Researcher: The target is the 30S ribosomal protein S24e from Halobacteria: MTSDIKTDLTELTKNQKGVLKVLADADGETLTGPEVRERLREDYGIDLTMRGMNGVIRRNSNYPRHMVEIKLFEPREDNVDFRHAKHRLKPEYIDTVREQLQ

The starting design is an 83-residue minibinder: SFLEDLLAEARRRAAGLEDEDNPNGLPELDIEILQHRDRYTKKLVRRALRRGDRARARRIRRRAQRSMRRYVDQVLEDAAAAQ

Computed backbone of the complex, before any changes:
Amino acid sequence: MTSDIKTDLTELTKNQKGVLKVLADADGETLTGPEVRERLREDYGIDLTMRGMNGVIRRNSNYPRHMVEIKLFEPREDNVDFRHAKHRLKPEYIDTVREQLQ
Amino acid sequence: SFLEDLLAEARRRAAGLEDEDNPNGLPELDIEILQHRDRYTKKLVRRALRRGDRARARRIRRRAQRSMRRYVDQVLEDAAAAQ
């Protein structure tokens, strides 16, 4: 019996696990990449560059994109400067992440 | 186009930066962010041009391109900033 419904979180990289743990700690709150980076450093001792944080999310990895919402900033005429993407763990997966990634 | 040239340069600069989380050096999310910015910037520029405001269109374009280039620089250079 081989039913593959969910990604196995134990096979994620250290950095991927850390990101999911931070998002679960946020309990469904939306965080920017820099906010995730700050909590990774403070709570888990994981020090990522901006490239490192964004590299966690790649299609050819086990990162479970179906569990996370990612929102891109829509610039306006009065503010065309860059703003970071926002990340949120979907509430229905918070317990799963907490259980698998203690 | 500006985006194509920016990404080509970014990929060349990223050629020595591959790791487990970034097998191509430049994260896929960063490419998505830049593409999204470019599409939305073109939308804003087009709107300014329809209003006849060429100076605003140029300002929007120039500022967005500078912002996107600075973003790429930050992504590619922050490993060196560890020193």

Where do they meet?

Modeller: The binder's loop after helix 1 and the start of helix 2 lie against a target helix bearing R51, N54 and G55, and the target's nearby R58 and R59. Farther along, binder helix 2 follows a long target loop that includes L72, P75, E77 and F82. Binder helix 3 reaches both regions. All structures and binding effects here are computed, not measured.

Researcher: Call the best design so far the parent. What does H to V at position 36 do?

Modeller: Binder H36, in helix 2, rests on target L72 and hydrogen-bonds to the backbone of target F73. The design is predicted to bind about as well as the parent, which stays. Valine loses that bond but touches target L72 and E74, so packing may compensate.

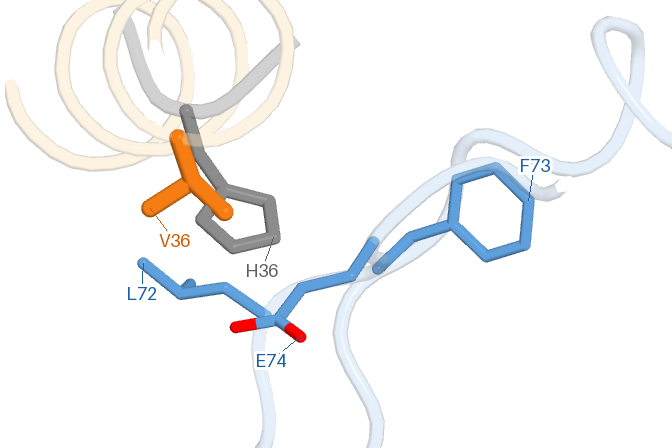
H to V at position 36 beside target L72, F73 and E74, with the old side chain gray, the new one orange and target residues blue. Throughout, dashed lines are the polar contacts of just the one model drawn; only those that persist from model to model count as bonds in the text.

Researcher: And E to Y at position 20?

Modeller: E20, in the binder's loop, touches target T13 and hydrogen-bonds through its backbone to target R58. This design is expected to be a far weaker binder and is dropped. It has no reliable pose, but a bulky, uncharged ring may suit this arginine-rich area poorly.

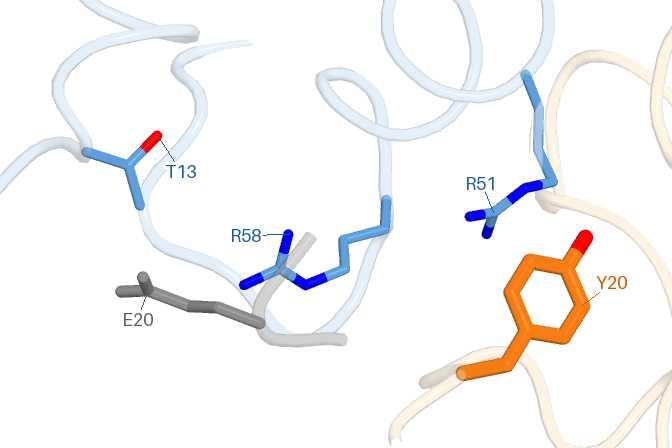
E to Y at position 20, overlaid on the parent's pose, with target T13, R51 and R58.

Researcher: What about V to Y at position 75?

Modeller: V75, in binder helix 3, lies against target R51. Predicted binding is essentially unchanged, so valine stays. Tyrosine keeps the contact and adds a hydrogen bond to that arginine, but binder L44 and R47 lose packing on the long target loop, perhaps cancelling the gain.

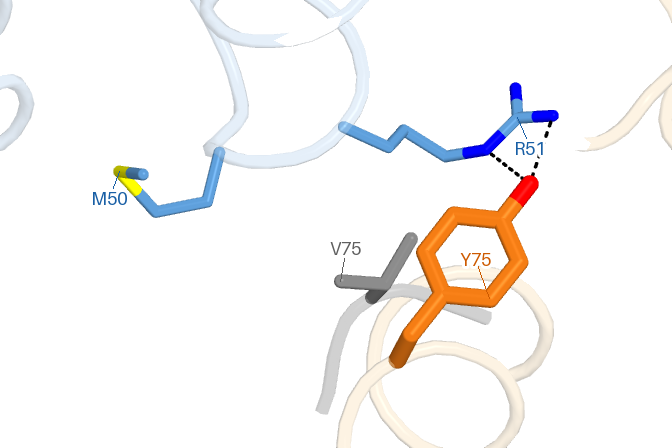
V to Y at position 75, with target M50 and R51.

Researcher: How does L to V at position 29 fare?

Modeller: L29, early in binder helix 2, sits against target N54. The design is predicted to bind worse and is set aside. Its placement is too uncertain to assign contacts. Valine is shorter and less favorable in a helix, and either could matter.

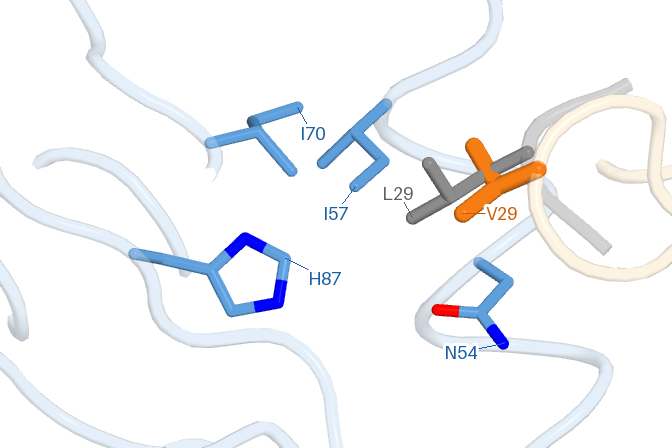
L to V at position 29, with target N54, I57, I70 and H87.

Researcher: What follows from D to K at position 19?

Modeller: D19, in the binder's loop, forms a salt bridge with target R51. A weaker binder is expected, so aspartate remains. No dependable pose emerges, but reversing the charge probably replaces attraction to that arginine with repulsion.

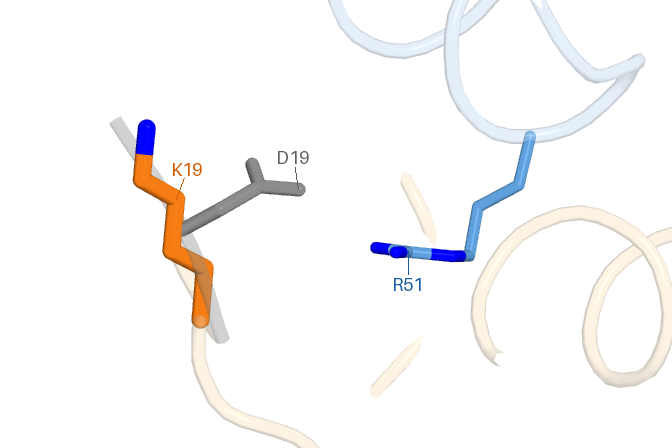
D to K at position 19, overlaid on the parent's pose, with target R51.

Researcher: And E to L at position 28?

Modeller: E28, in binder helix 2, touches target R58 and R59, making a salt bridge with R59 and a hydrogen bond to its backbone. The design is predicted to bind much like the parent and is not adopted. Leucine keeps only the packing on target R58, suggesting that those polar bonds add little net benefit.

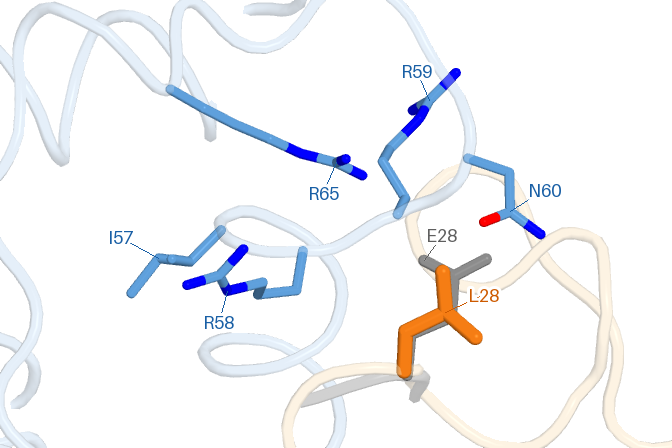
E to L at position 28, with target R58, R59 and R65.

Researcher: What does L to E at position 29 give?

Modeller: This replaces the binder leucine lying against target N54. The design is expected to be a weaker binder, and leucine stays. The pose is unresolved. Despite the target arginines nearby, a charge may be costly where leucine would be partly buried.

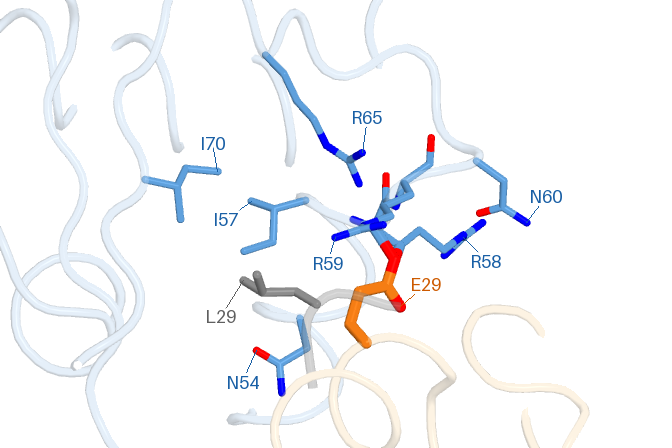
L to E at position 29, with target N54, I57, R58, R59 and I70.

Researcher: What about I to A at position 33 together with Y to W at position 40?

Modeller: In binder helix 2, I33 contacts target F82, and Y40 lies on target E74 and P75. The design is predicted to bind worse, and neither substitution is kept. There is no trustworthy pose. Alanine may remove hydrophobic packing, or tryptophan may crowd the target loop, but their effects cannot be separated.

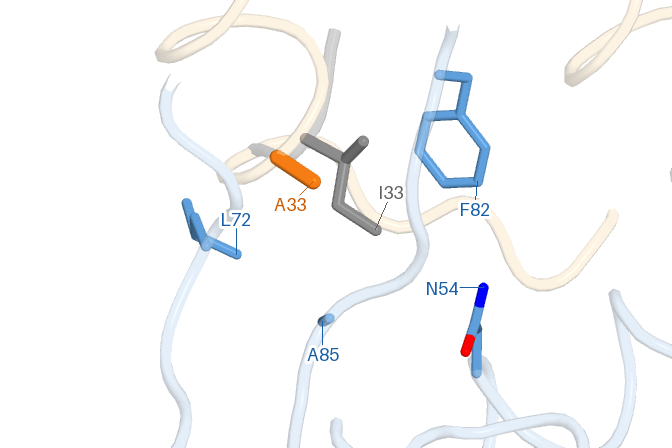
I to A at position 33, overlaid on the parent's pose, with target N54, L72, F82 and A85.

Researcher: And D to E at position 78?

Modeller: Binder D78, in helix 3, touches target T49 and hydrogen-bonds to the backbone of target M50. This design is predicted to bind better and becomes the parent. Glutamate retains both contacts and adds a salt bridge with target R37, probably because its extra methylene extends the charge's reach. Elsewhere, binder E28 gains a salt bridge with target R65.

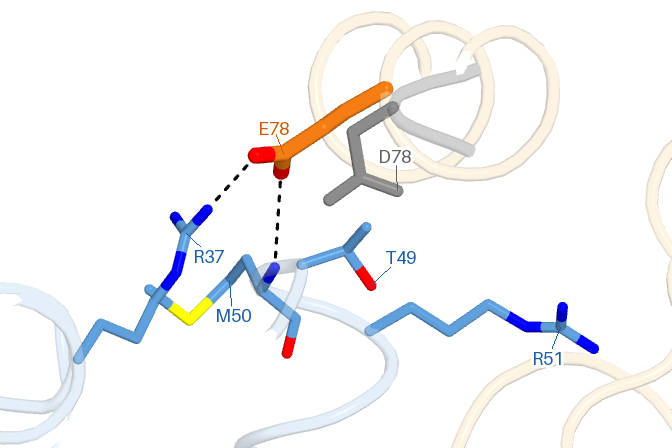
D to E at position 78, with target R37, T49, M50 and R51.

Researcher: How does S to A at position 67 compare?

Modeller: In this parent, S67 of binder helix 3 only grazes target D81. Predicted binding holds level, and serine stays. Alanine makes no consistent target contact, so the hydroxyl seems to contribute little in this background.

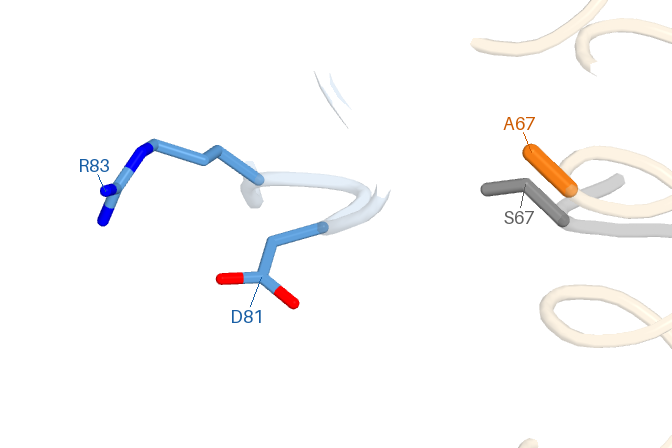
S to A at position 67, with target D81 and R83.

Researcher: What happens with E to W at position 20 plus L to Q at position 29?

Modeller: Binder E20 hydrogen-bonds through its backbone to target R58, and binder L29 meets target N54. The design is predicted to bind far worse and is discarded. It cannot be placed reliably. The result echoes earlier losses from an aromatic at 20 and a polar residue at 29, though neither substitution can be blamed alone.

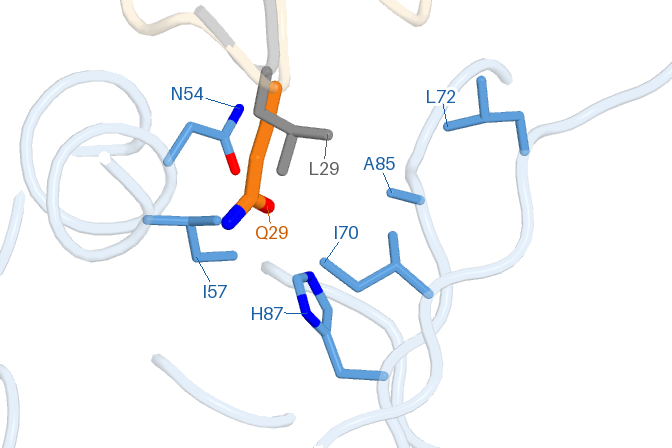
L to Q at position 29, overlaid on the parent's pose, with target N54, I57 and I70.

Researcher: And L to M at position 29 with R to T at position 63?

Modeller: Binder L29 contacts target N54, while R63, in binder helix 3, brushes target D78 and V80. A far weaker binder is expected, so the parent stands. Methionine reaches target N54, I57 and I70, and threonine rests on target V80. That added packing does not explain the result. Salt bridges lost from binder D21 to target R58 and from binder E28 to target R65 may contribute, but either substitution could be responsible.

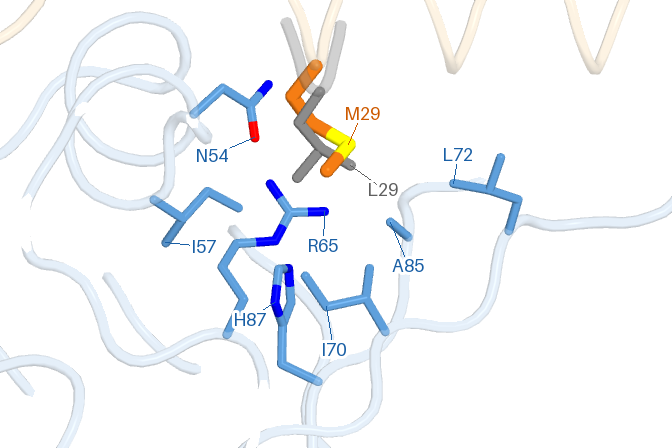
L to M at position 29, with target N54, I57 and I70.

Researcher: What does P to G at position 27 do?

Modeller: P27, in the binder's loop, lies across target R51, N54 and G55. The design is predicted to bind about equally well, and proline is retained. Glycine hardly contacts those residues, but the backbones of binder E28 and L29 now hydrogen-bond to the backbone of target N54. Flexibility may let these bonds replace the lost packing.

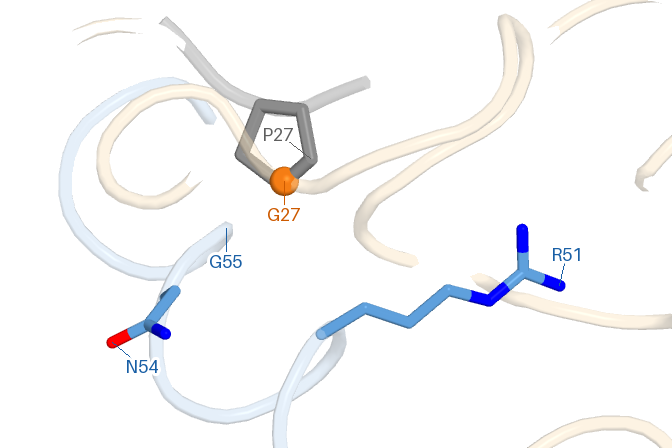
P to G at position 27, with target R51, N54 and G55.

Researcher: How about E to D at position 28?

Modeller: Here binder E28 touches target R59, hydrogen-bonds to its backbone and pairs with target R65. No real change in binding is predicted, so the parent remains. Aspartate keeps the R59 contacts, while binder E32 takes over the R65 salt bridge. As with leucine, the position appears tolerant.

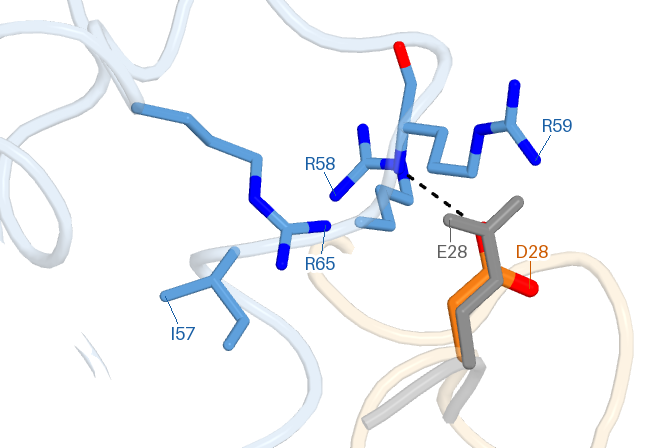
E to D at position 28, with target I57, R58, R59 and R65.

Researcher: And Y to F at position 40?

Modeller: Binder Y40 rests on target E74 and P75. The design is expected to be a comparable binder and is not carried forward. Phenylalanine touches the same residues, suggesting that the ring supplies the packing without needing the hydroxyl.

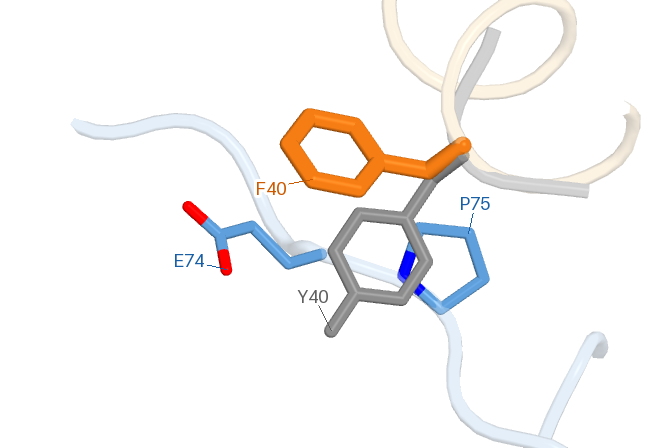
Y to F at position 40, with target E74 and P75.

Researcher: What comes of R to H at position 37?

Modeller: The binder's R37, in helix 2, contacts target P75 and R83 in this parent. The design is expected to be a stronger binder and takes over as parent. Histidine stays on target P75 and hydrogen-bonds to the backbone of target V80. Binder L34 now meets target F82, and binder Y71 meets target H84, so the compact ring may let the target loop settle closer.

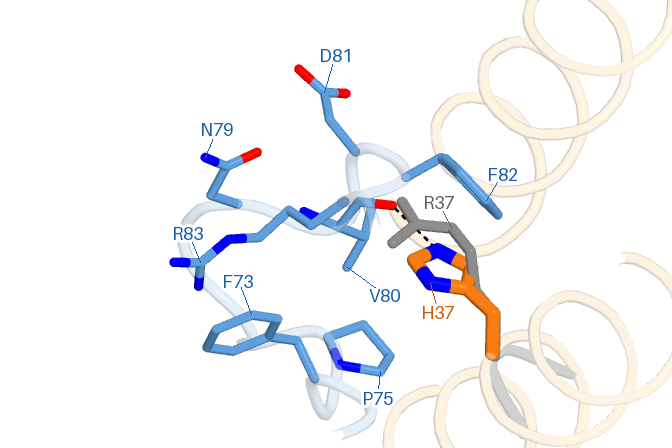
R to H at position 37, with target P75, V80, F82 and R83.

Researcher: What about N to E at position 22 with H to F at position 36?

Modeller: N22, in the binder's loop, touches target R51, and binder H36 now touches only target L72. The design is predicted to bind better, and both substitutions enter the parent. Glutamate still lies against target R51, while phenylalanine spans target L72, F73 and E74. Broader packing or added negative charge near the arginine could help, but neither is tested alone.

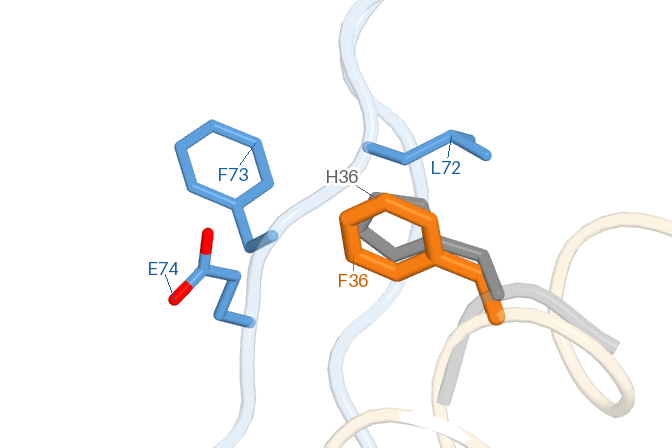
H to F at position 36, with target L72, F73 and E74.

Researcher: And F to V at position 36 with A to G at position 64?

Modeller: Binder F36 covers target L72, F73 and E74, and A64, in binder helix 3, touches target V80. This design is predicted to bind worse and is not kept. Valine loses target E74, glycine scarcely reaches target V80, and the salt bridge from binder D19 to target R51 disappears. Reduced packing or a helix loosened by glycine could be the cause. Valine matches histidine in the starting design, so it may simply lack phenylalanine's coverage, but this pair cannot establish that.

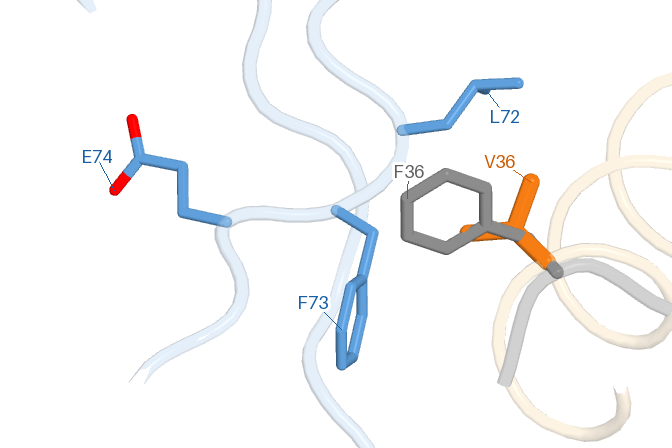
F to V at position 36, with target L72, F73 and E74.

Researcher: Which design comes out best overall?

Modeller: The one combining D to E at position 78, R to H at position 37, N to E at position 22 and H to F at position 36. It is predicted to bind far better than the start, with a confidently modelled interface. Its sequence is: SFLEDLLAEARRRAAGLEDEDEPNGLPELDIEILQFHDRYTKKLVRRALRRGDRARARRIRRRAQRSMRRYVDQVLEEAAAAQ

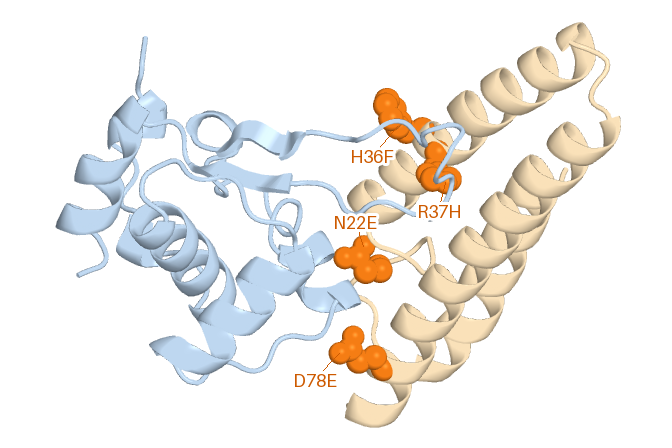
The whole final complex, with the target pale blue, the binder pale orange and side chains that differ from the start as orange spheres.

Researcher: What does this target want from a binder?

Modeller: The predictions favor an acidic binder loop facing the target's arginines. In the best design, binder D19 pairs with target R51 and binder D21 with target R59. Glutamate is also preferred at binder position 20, although it has no steady contact in that design. At binder position 78, glutamate reaches target R37 where aspartate does not.

Around target N54, they favor leucine at binder position 29, with binder D30 and Y71 supplying hydrogen bonds whose importance is untested. Along the long target loop, they favor hydrophobic side chains and rings: binder I33 against target F82, binder F36 across target L72 to E74, histidine at 37 by target P75 and V80, and tyrosine or phenylalanine at 40. The support for I33 and F36 comes from paired substitutions. Binder R47, R51 and R56, also untested, pair with target E77.

The predictions disfavor lysine at binder position 19, a large aromatic at 20 and every replacement tried at 29, as well as shrinking 36 and 64 together. Positions 27, 28, 67 and 75 tolerate the substitutions tried without gaining from them, so an added contact does not by itself mean stronger predicted binding.